An antibody Fv against a DUF2283 domain-containing protein

The surface this antibody covers on its target, a DUF2283 domain-containing protein, runs from a helical stretch onto a neighboring strand, with loop residues at the rim. It is acidic at one end and basic at the other, with small and nonpolar side chains between. Every structure here is computed, and every effect comes from a predicted rating of the interface, so nothing has been measured.

Target sequence: MNSVRITYDSEGDTLYISFGQPRGGTGYQISDQILLRLEPAGCVPVGLTIFNFLHHINSGQGIELDDVDDDLATALASKPVSQFLRVRKHNGKLAAYLREPSLREAVST

Starting antibody: VH: QVQLVQSGAEVKKPGSSVKVSCKASGYTSTSYYINWVRQAPGQGLEWIGQIFPENGDTNYNAKFQGRVTITVDKSTTTAYMELSSLRSEDTAVYFCAGTKGYYPFSPLRYWGQGTTVTVSS VL: DIQMTQSPSSLSASVGDRVTITCKASQDIDEFLAWYQQKPGKAPKFLIYYAFILKWGVPDRFSGSGSGTDFTLTISSLQPEDFATYFCQQYDEFPFTFGQGTKLEIK

Predicted starting complex, target first:
Amino acid sequence: MNSVRITYDSEGDTLYISFGQPRGGTGYQISDQILLRLEPAGCVPVGLTIFNFLHHINSGQGIELDDVDDDLATALASKPVSQFLRVRKHNGKLAAYLREPSLREAVST
Amino acid sequence: QVQLVQSGAEVKKPGSSVKVSCKASGYTSTSYYINWVRQAPGQGLEWIGQIFPENGDTNYNAKFQGRVTITVDKSTTTAYMELSSLRSEDTAVYFCAGTKGYYPFSPLRYWGQGTTVTVSS
Amino acid sequence: DIQMTQSPSSLSASVGDRVTITCKASQDIDEFLAWYQQKPGKAPKFLIYYAFILKWGVPDRFSGSGSGTDFTLTISSLQPEDFATYFCQQYDEFPFTFGQGTKLEIK
Repeated sequence: MNSVRITYDSEGDTLYISFGQPRGGTGYQISDQILLRLEPAGCVPVGLTIFNFLHHINSGQGIELDDVDDDLATALASKPVSQFLRVRKHNGKLAAYLREPSLREAVST
Repeated sequence: QVQLVQSGAEVKKPGSSVKVSCKASGYTSTSYYINWVRQAPGQGLEWIGQIFPENGDTNYNAKFQGRVTITVDKSTTTAYMELSSLRSEDTAVYFCAGTKGYYPFSPLRYWGQGTTVTVSS
Repeated sequence: DIQMTQSPSSLSASVGDRVTITCKASQDIDEFLAWYQQKPGKAPKFLIYYAFILKWGVPDRFSGSGSGTDFTLTISSLQPEDFATYFCQQYDEFPFTFGQGTKLEIK
């Protein structure tokens, strides 16, 4: 888990983040804007995809998440994912905020 | 579903060693950490260290460096904590605690029942 | 090492009361804080992680809040089974450290 690869598709405004070595996983669309990939049968994040990336990072608005199960909540609250997403609770629902310094640097370089 | 079952109480003399076991069941893989935490009578909680059973990697609290060894037997899914050169202030309940997932900086989700170690002077 | 300081060290309350326990870290730990409940002679029970996420099955009268250095555990309507000692714990860096505990007693 100590290598992170970031790729930005400027035409689609889509940020792709991979954690560790490429490996199989299950993708969970936790909102219209966020896809979280986990190892099979686990809570270990292997990838994160952020759609409409610059739009959301420039707005600063939170992205309301769908209901997440225990595995997804564990992965969202993990340090690797928390580098890029800050999760907050609003009125009983979870929302994700993009961590501006880390993510803006990723697309600038 | 995850259960951690520890070995029984121990009474030890100063200068000796103790080895406490923690058998894990209900984990679907070896991708988790087992932590060790102790609690002296009427006191708070003190973290001793952790082990990643998959590869045997450990992280220790520097306070215990040189006196503690944490190991695992993967064939029995059992972790061990050995504390040497025992002193009376090592009298405590020793807990093992497991994480969900394999990230070392994780909360202690599952707890063993505790093992009382008494060091009598 | 990161020092975790809880307030108060003890408090007395009645069933139905709203109680608040605070936890202060000696440095910024983001949201990497957990809360545990412990009854006499028992192992700690995991309640909350990431400062505010309840473990599945924990009653929603428990809530957590805070980020950085200042954190709060709230029980909105105290029940008889909630009389226990509560510990916060940081897991941002090694060694993991715990607050000294807050003993919640029946009035």

Numbering runs sequentially along each chain and follows no antibody scheme. At the start, heavy-chain CDR-H3 brings Lys100 and Arg109 to the acidic end, around target Asp70. The light chain lays aromatic rings across the middle and the strand, and sets Glu31 and Asp92 against basic residues. Each mutant is compared with the current lead, initially this starting design.

The first mutant combines heavy-chain Phe105 to Tyr, light-chain Phe52 to Val and light-chain Tyr91 to Phe. Of the old residues only Phe52 has a steady hold on the target, lying on Val87, Arg88 and Lys89. Predicted binding is greatly reduced, and the complex has no reliable pose. Valine may be too short to cover the strand, but the other swaps could equally have disturbed the antibody's loops.

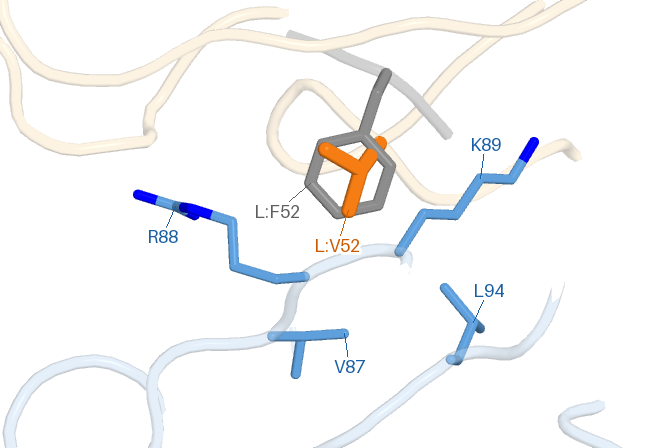
Light-chain Phe52 to Val beside target Val87, Arg88, Lys89 and Leu94, with the old side chain gray, the new one orange and target residues blue. Throughout, dashed lines are the polar contacts of just the one model drawn; only those that persist from model to model count as bonds in the text.

Next come heavy-chain Tyr103 to Phe, heavy-chain Phe105 to Leu and light-chain Asp92 to Tyr. Tyr103 rests on target Lys79 and Pro80, Phe105 has no stable contact, and Asp92 holds Lys79 by a salt bridge and a backbone hydrogen bond. The modelled interaction gets weaker. Phe103 keeps the tyrosine's contacts and Leu105 reaches Lys79, while Tyr92 retains only the backbone bond. The lost charge pair is a plausible cost, though it cannot be separated from the other changes.

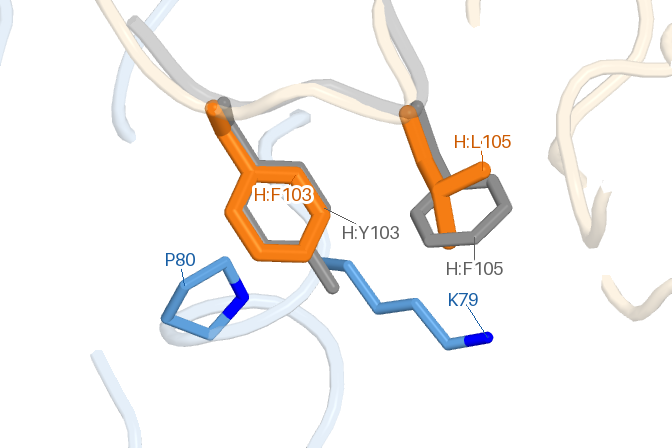
Heavy-chain Tyr103 to Phe and Phe105 to Leu, with target Lys79 and Pro80.

A light-chain mutant takes Phe52 to Ile, Trp56 to Tyr and Asp92 to Trp. Phe52 covers the target strand, Trp56 leans on target Asp69 and Asp70, and Asp92 pairs with Lys79. Predicted binding is essentially unchanged, so the starting design stays. Ile52 lies against Arg88 and makes a backbone hydrogen bond with Lys89, Tyr56 loses steady contact, and Trp92 packs against Lys79 while keeping the backbone bond. Light-chain Phe32 also picks up target Ser78, and light-chain Ser67 hydrogen-bonds to target Arg86. Gains may be offsetting losses, and the salt bridge at 92 appears dispensable in this combination.

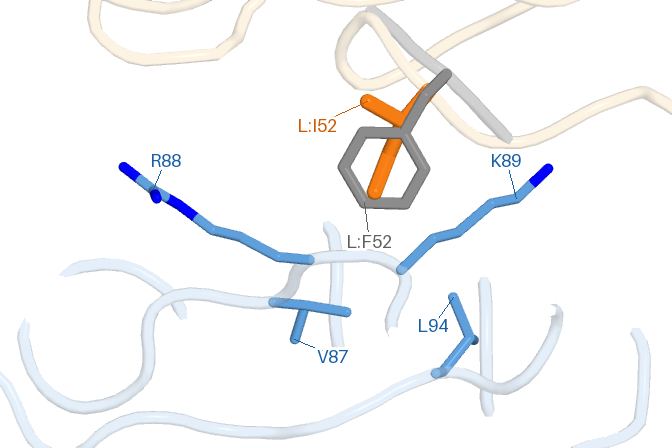
Light-chain Phe52 to Ile, with target Val87, Arg88, Lys89 and Leu94.

Heavy-chain Tyr102 to Asp is then tried with light-chain Tyr49 to Leu and Asp92 to Tyr. Tyr102 sits on target Glu39 and Val44, Tyr49 on Ala77, and Asp92 against Lys79. This mutant is predicted to bind much more weakly, and no dependable arrangement emerges. An aspartate near Glu39 could be repelled, but a ring and a salt bridge are removed elsewhere at the same time, so the blame cannot be assigned.

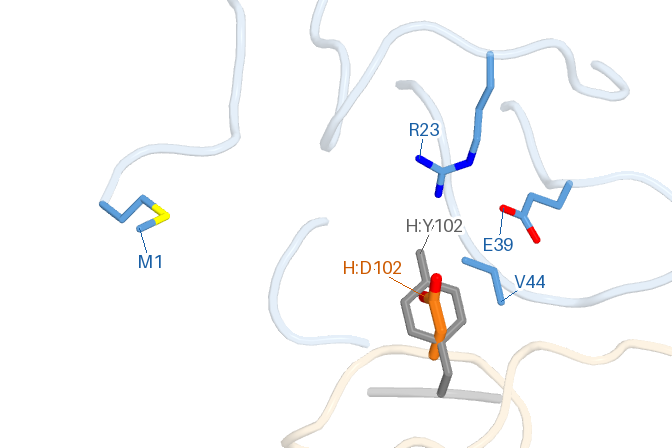
Heavy-chain Tyr102 to Asp, with target residues including Glu39 and Val44.

In the heavy chain, Thr28 to Ser, Tyr102 to Gly and Phe105 to Ala go in together. Thr28 grazes target Ala41, Tyr102 rests on Glu39 and Val44, and Phe105 has no regular partner. Predicted binding is improved, and this becomes the current lead, with all three swaps carried forward. Ser28 still grazes Ala41, Gly102 only brushes Val44, and Ala105 makes no steady contact. These contacts do not explain the gain. Shedding two bulky rings may let CDR-H3 settle more comfortably, but no single swap can take the credit.

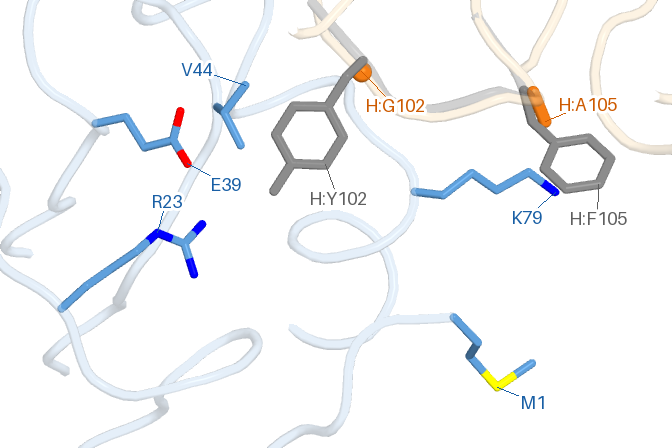
Heavy-chain Tyr102 to Gly and Phe105 to Ala, with target residues including Glu39, Val44 and Lys79.

On this background, light-chain Phe52 to Asn is tested alone. The ring now covers target Leu94 as well as Val87, Arg88 and Lys89. The swap is computed to be unfavorable. Asn52 only skims the strand, and a new contact between heavy-chain Ser29 and target Ala41 does not make up for it. A short polar amide is probably a poor cover for this patch of nonpolar side chains and arginine and lysine stems. Since isoleucine was tolerated alongside other swaps, nonpolar bulk may matter more than aromaticity.

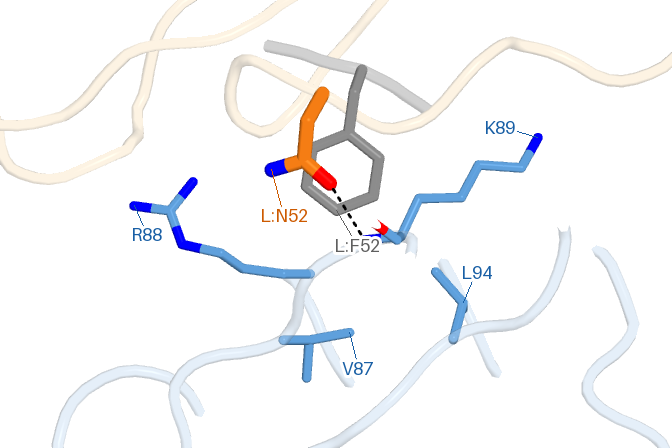
Light-chain Phe52 to Asn, with target Val87, Arg88, Lys89 and Leu94.

Heavy-chain Lys100 to Asn alters a residue that lies along target Cys43, Asp70, Asp71 and Thr74 and forms salt bridges with both aspartates. The change is predicted to weaken binding. Asn100 reaches only Cys43, and heavy-chain Arg109 loses its hydrogen bond to Thr74. The acidic end seems to need both the length and the positive charge of lysine.

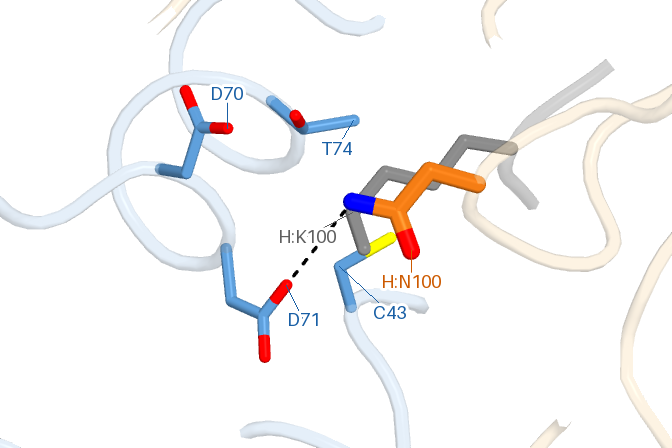
Heavy-chain Lys100 to Asn, with target Cys43, Asp70, Asp71 and Thr74.

Another mutant joins heavy-chain Lys100 to Asp, heavy-chain Tyr103 to Gly and light-chain Phe32 to Tyr. Lys100 bridges the target's aspartates, Tyr103 in the current lead touches Pro80, and Phe32 lies on Lys79 and Ser82. The modelled interaction gets far weaker, leaving no trustworthy pose. Putting a negative charge beside Asp70 and Asp71 is the natural suspect, given the asparagine result, although the other swaps may contribute.

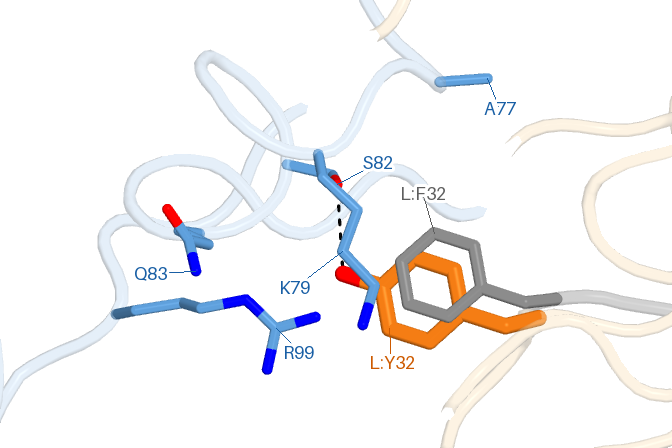
Light-chain Phe32 to Tyr, with target residues including Lys79 and Ser82.

Light-chain Tyr49 to Leu now appears by itself. This framework tyrosine lies along Ala73, Thr74 and Ala77 of the target helix. Predicted binding is reduced. Leu49 stays near the same residues but hardly meets them. Their small side chains leave a shallow surface, which a long, flat ring probably covers better than a branched leucine can.

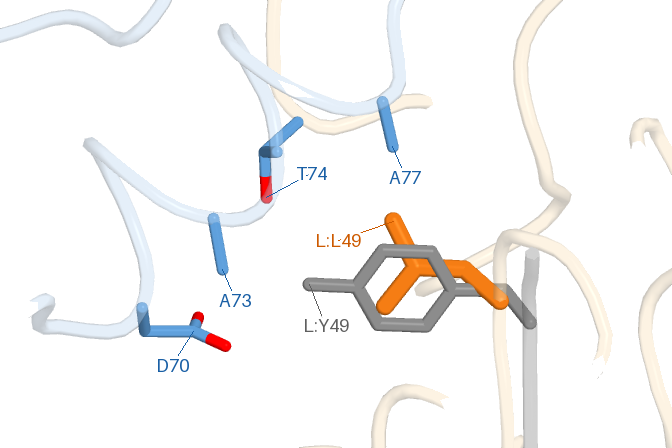
Light-chain Tyr49 to Leu, with target Asp70, Ala73, Thr74 and Ala77.

Next door, light-chain Tyr50 to Arg replaces a ring that spans target Ala77 on the helix and Val87 on the strand. This single swap is computed to be strongly unfavorable, and the antibody no longer finds a convincing placement. The likely reason is that it removes nonpolar packing and brings a positive charge toward a region already rich in arginine.

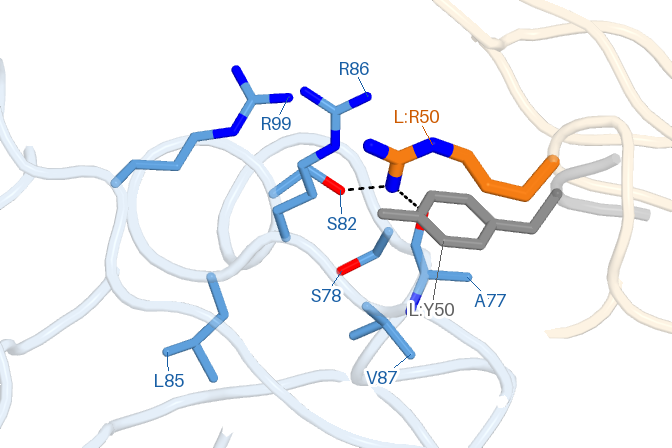
Light-chain Tyr50 to Arg, with target residues including Ala77, Arg86, Val87 and Arg99.

Heavy-chain Tyr103 to His changes the ring resting on target Pro80. The mutant is predicted to bind more tightly and takes over as the current lead, so His103 is kept from here on. The histidine packs against Lys79 as well as Pro80. A smaller, polar ring may fit this spot more snugly. Reaching Lys79 is unlikely to be the whole story, since the starting tyrosine and the earlier phenylalanine also did so.

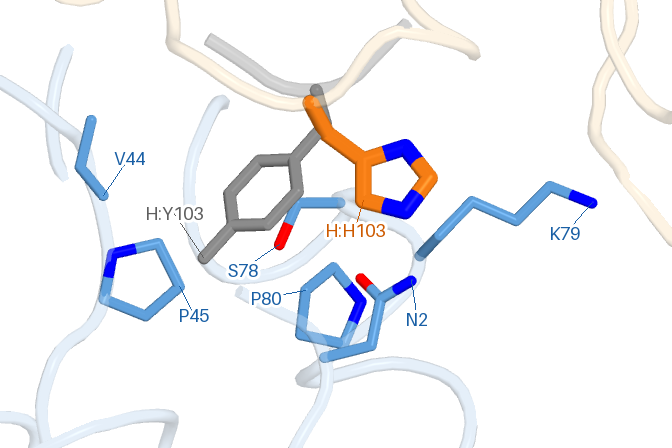
Heavy-chain Tyr103 to His, with target residues including Lys79 and Pro80.

Light-chain Glu31 to Arg reverses the charge of a residue that forms a salt bridge with target Arg88. The modelled interaction gets weaker. Arg31 packs against Arg86 and hydrogen-bonds to the backbone of Val87, and light-chain Asp30 gains a salt bridge with target Arg99. However, the new positive charge lies close to both Arg86 and Arg88, and that repulsion, together with the lost pairing, probably outweighs the gains.

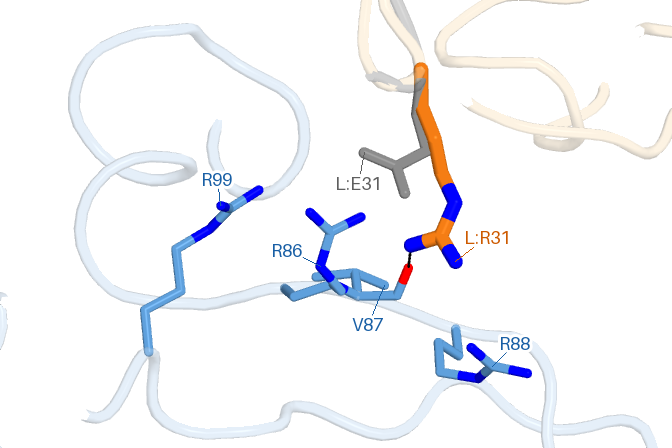
Light-chain Glu31 to Arg, with target Arg86, Val87, Arg88 and Arg99.

Heavy-chain Lys100 to Phe is combined with light-chain Phe32 to Thr and Asp92 to Gln. Lys100 pairs with target Asp70 and Asp71, Phe32 rests on Lys79 and Ser82, and Asp92 pairs with Lys79. Predicted binding is sharply reduced, with no credible pose to inspect. The swaps remove charge pairs at two sites and a ring as well. The result fits a need for lysine at 100 without isolating it.

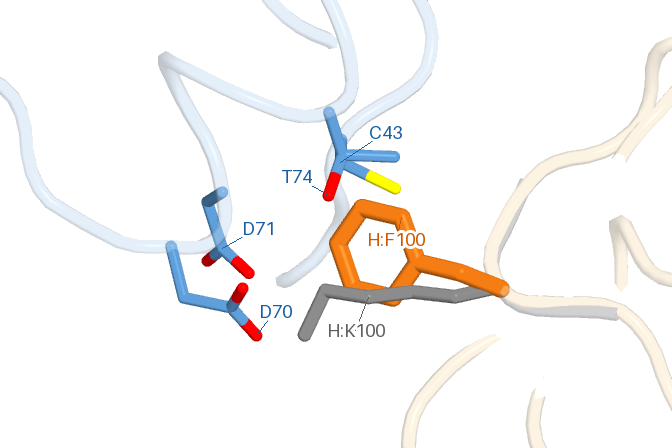
Heavy-chain Lys100 to Phe, laid onto the earlier design's pose, with target Cys43, Asp70, Asp71 and Thr74.

Light-chain Phe32 to Trp enlarges the ring lying on target Lys79 and Ser82. Predicted binding stays about the same, and the current lead keeps its phenylalanine. Trp32 holds the old contacts and extends to Ala77 and Ser78. There seems to be room for a larger aromatic, but the extra coverage brings no evident benefit.

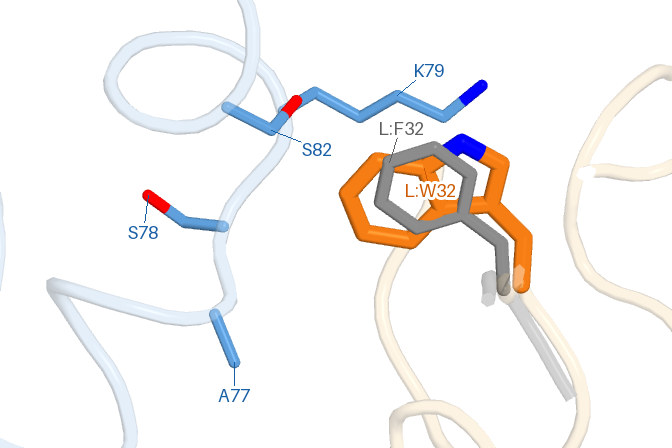
Light-chain Phe32 to Trp, with target Ala77, Ser78, Lys79 and Ser82.

Heavy-chain Ser28 to Pro comes with light-chain Phe32 to Leu and Tyr50 to Ala. In the current lead, Ser28 hydrogen-bonds to the backbone of target Ala41, Phe32 covers Lys79 and Ser82, and Tyr50 spans Ala77 and Val87. Together the swaps are predicted to weaken binding greatly, and the pose becomes uncertain. Losing Tyr50 is a likely cause, as it would agree with the arginine result, but the leucine and proline may add costs of their own.

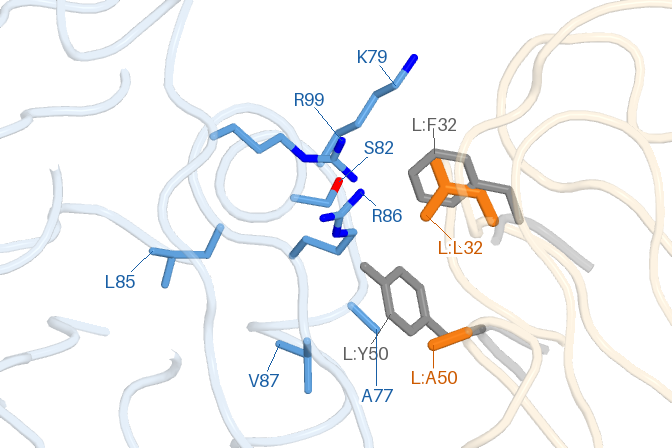
Light-chain Phe32 to Leu and Tyr50 to Ala, with target residues including Ala77, Lys79, Ser82 and Val87.

The best design overall carries heavy-chain Thr28 to Ser, Tyr102 to Gly, Tyr103 to His and Phe105 to Ala, with the light chain untouched. It is predicted to bind much more tightly than the start, although confidence in its modelled interface is only moderate. In this model heavy-chain Ala105 joins His103 against target Lys79.

Final antibody: VH: QVQLVQSGAEVKKPGSSVKVSCKASGYSSTSYYINWVRQAPGQGLEWIGQIFPENGDTNYNAKFQGRVTITVDKSTTTAYMELSSLRSEDTAVYFCAGTKGGHPASPLRYWGQGTTVTVSS VL: DIQMTQSPSSLSASVGDRVTITCKASQDIDEFLAWYQQKPGKAPKFLIYYAFILKWGVPDRFSGSGSGTDFTLTISSLQPEDFATYFCQQYDEFPFTFGQGTKLEIK

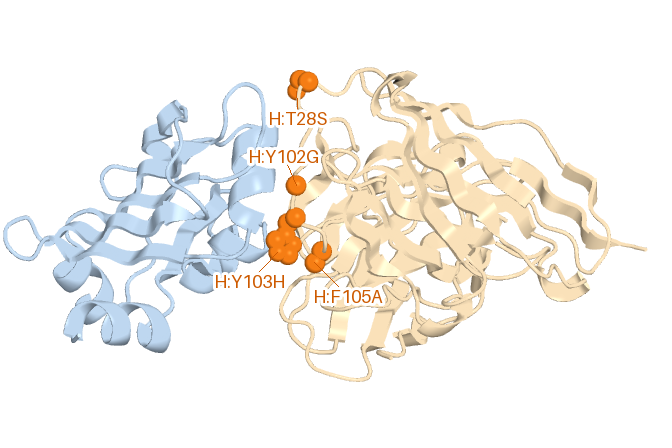
The whole final complex, with the target pale blue, the antibody pale orange and the side chains that differ from the start as orange spheres.

The predictions favor a binder that matches the charge at each end of this surface and covers the middle with rings. Target Asp70 and Asp71 call for a long positive side chain at heavy-chain 100, accompanied throughout by heavy-chain Arg109, while target Arg88 suits an acid at light-chain 31. Light-chain Tyr49 and Tyr50 suit the shallow helix face and its junction with Val87, and light-chain 52 wants a sizeable nonpolar group over the strand. Around target Lys79 and Pro80, histidine is favored at heavy-chain 103, either phenylalanine or tryptophan serves at light-chain 32, and light-chain Asp92 supplies a salt bridge that may be replaceable. Small residues at heavy-chain 102 and 105 are favored as a set with Ser28. The changes to avoid are removing the charge at heavy-chain 100, placing arginine at light-chain 31 or 50, and trading the rings at light-chain 49 or 52 for side chains that fall short of the target.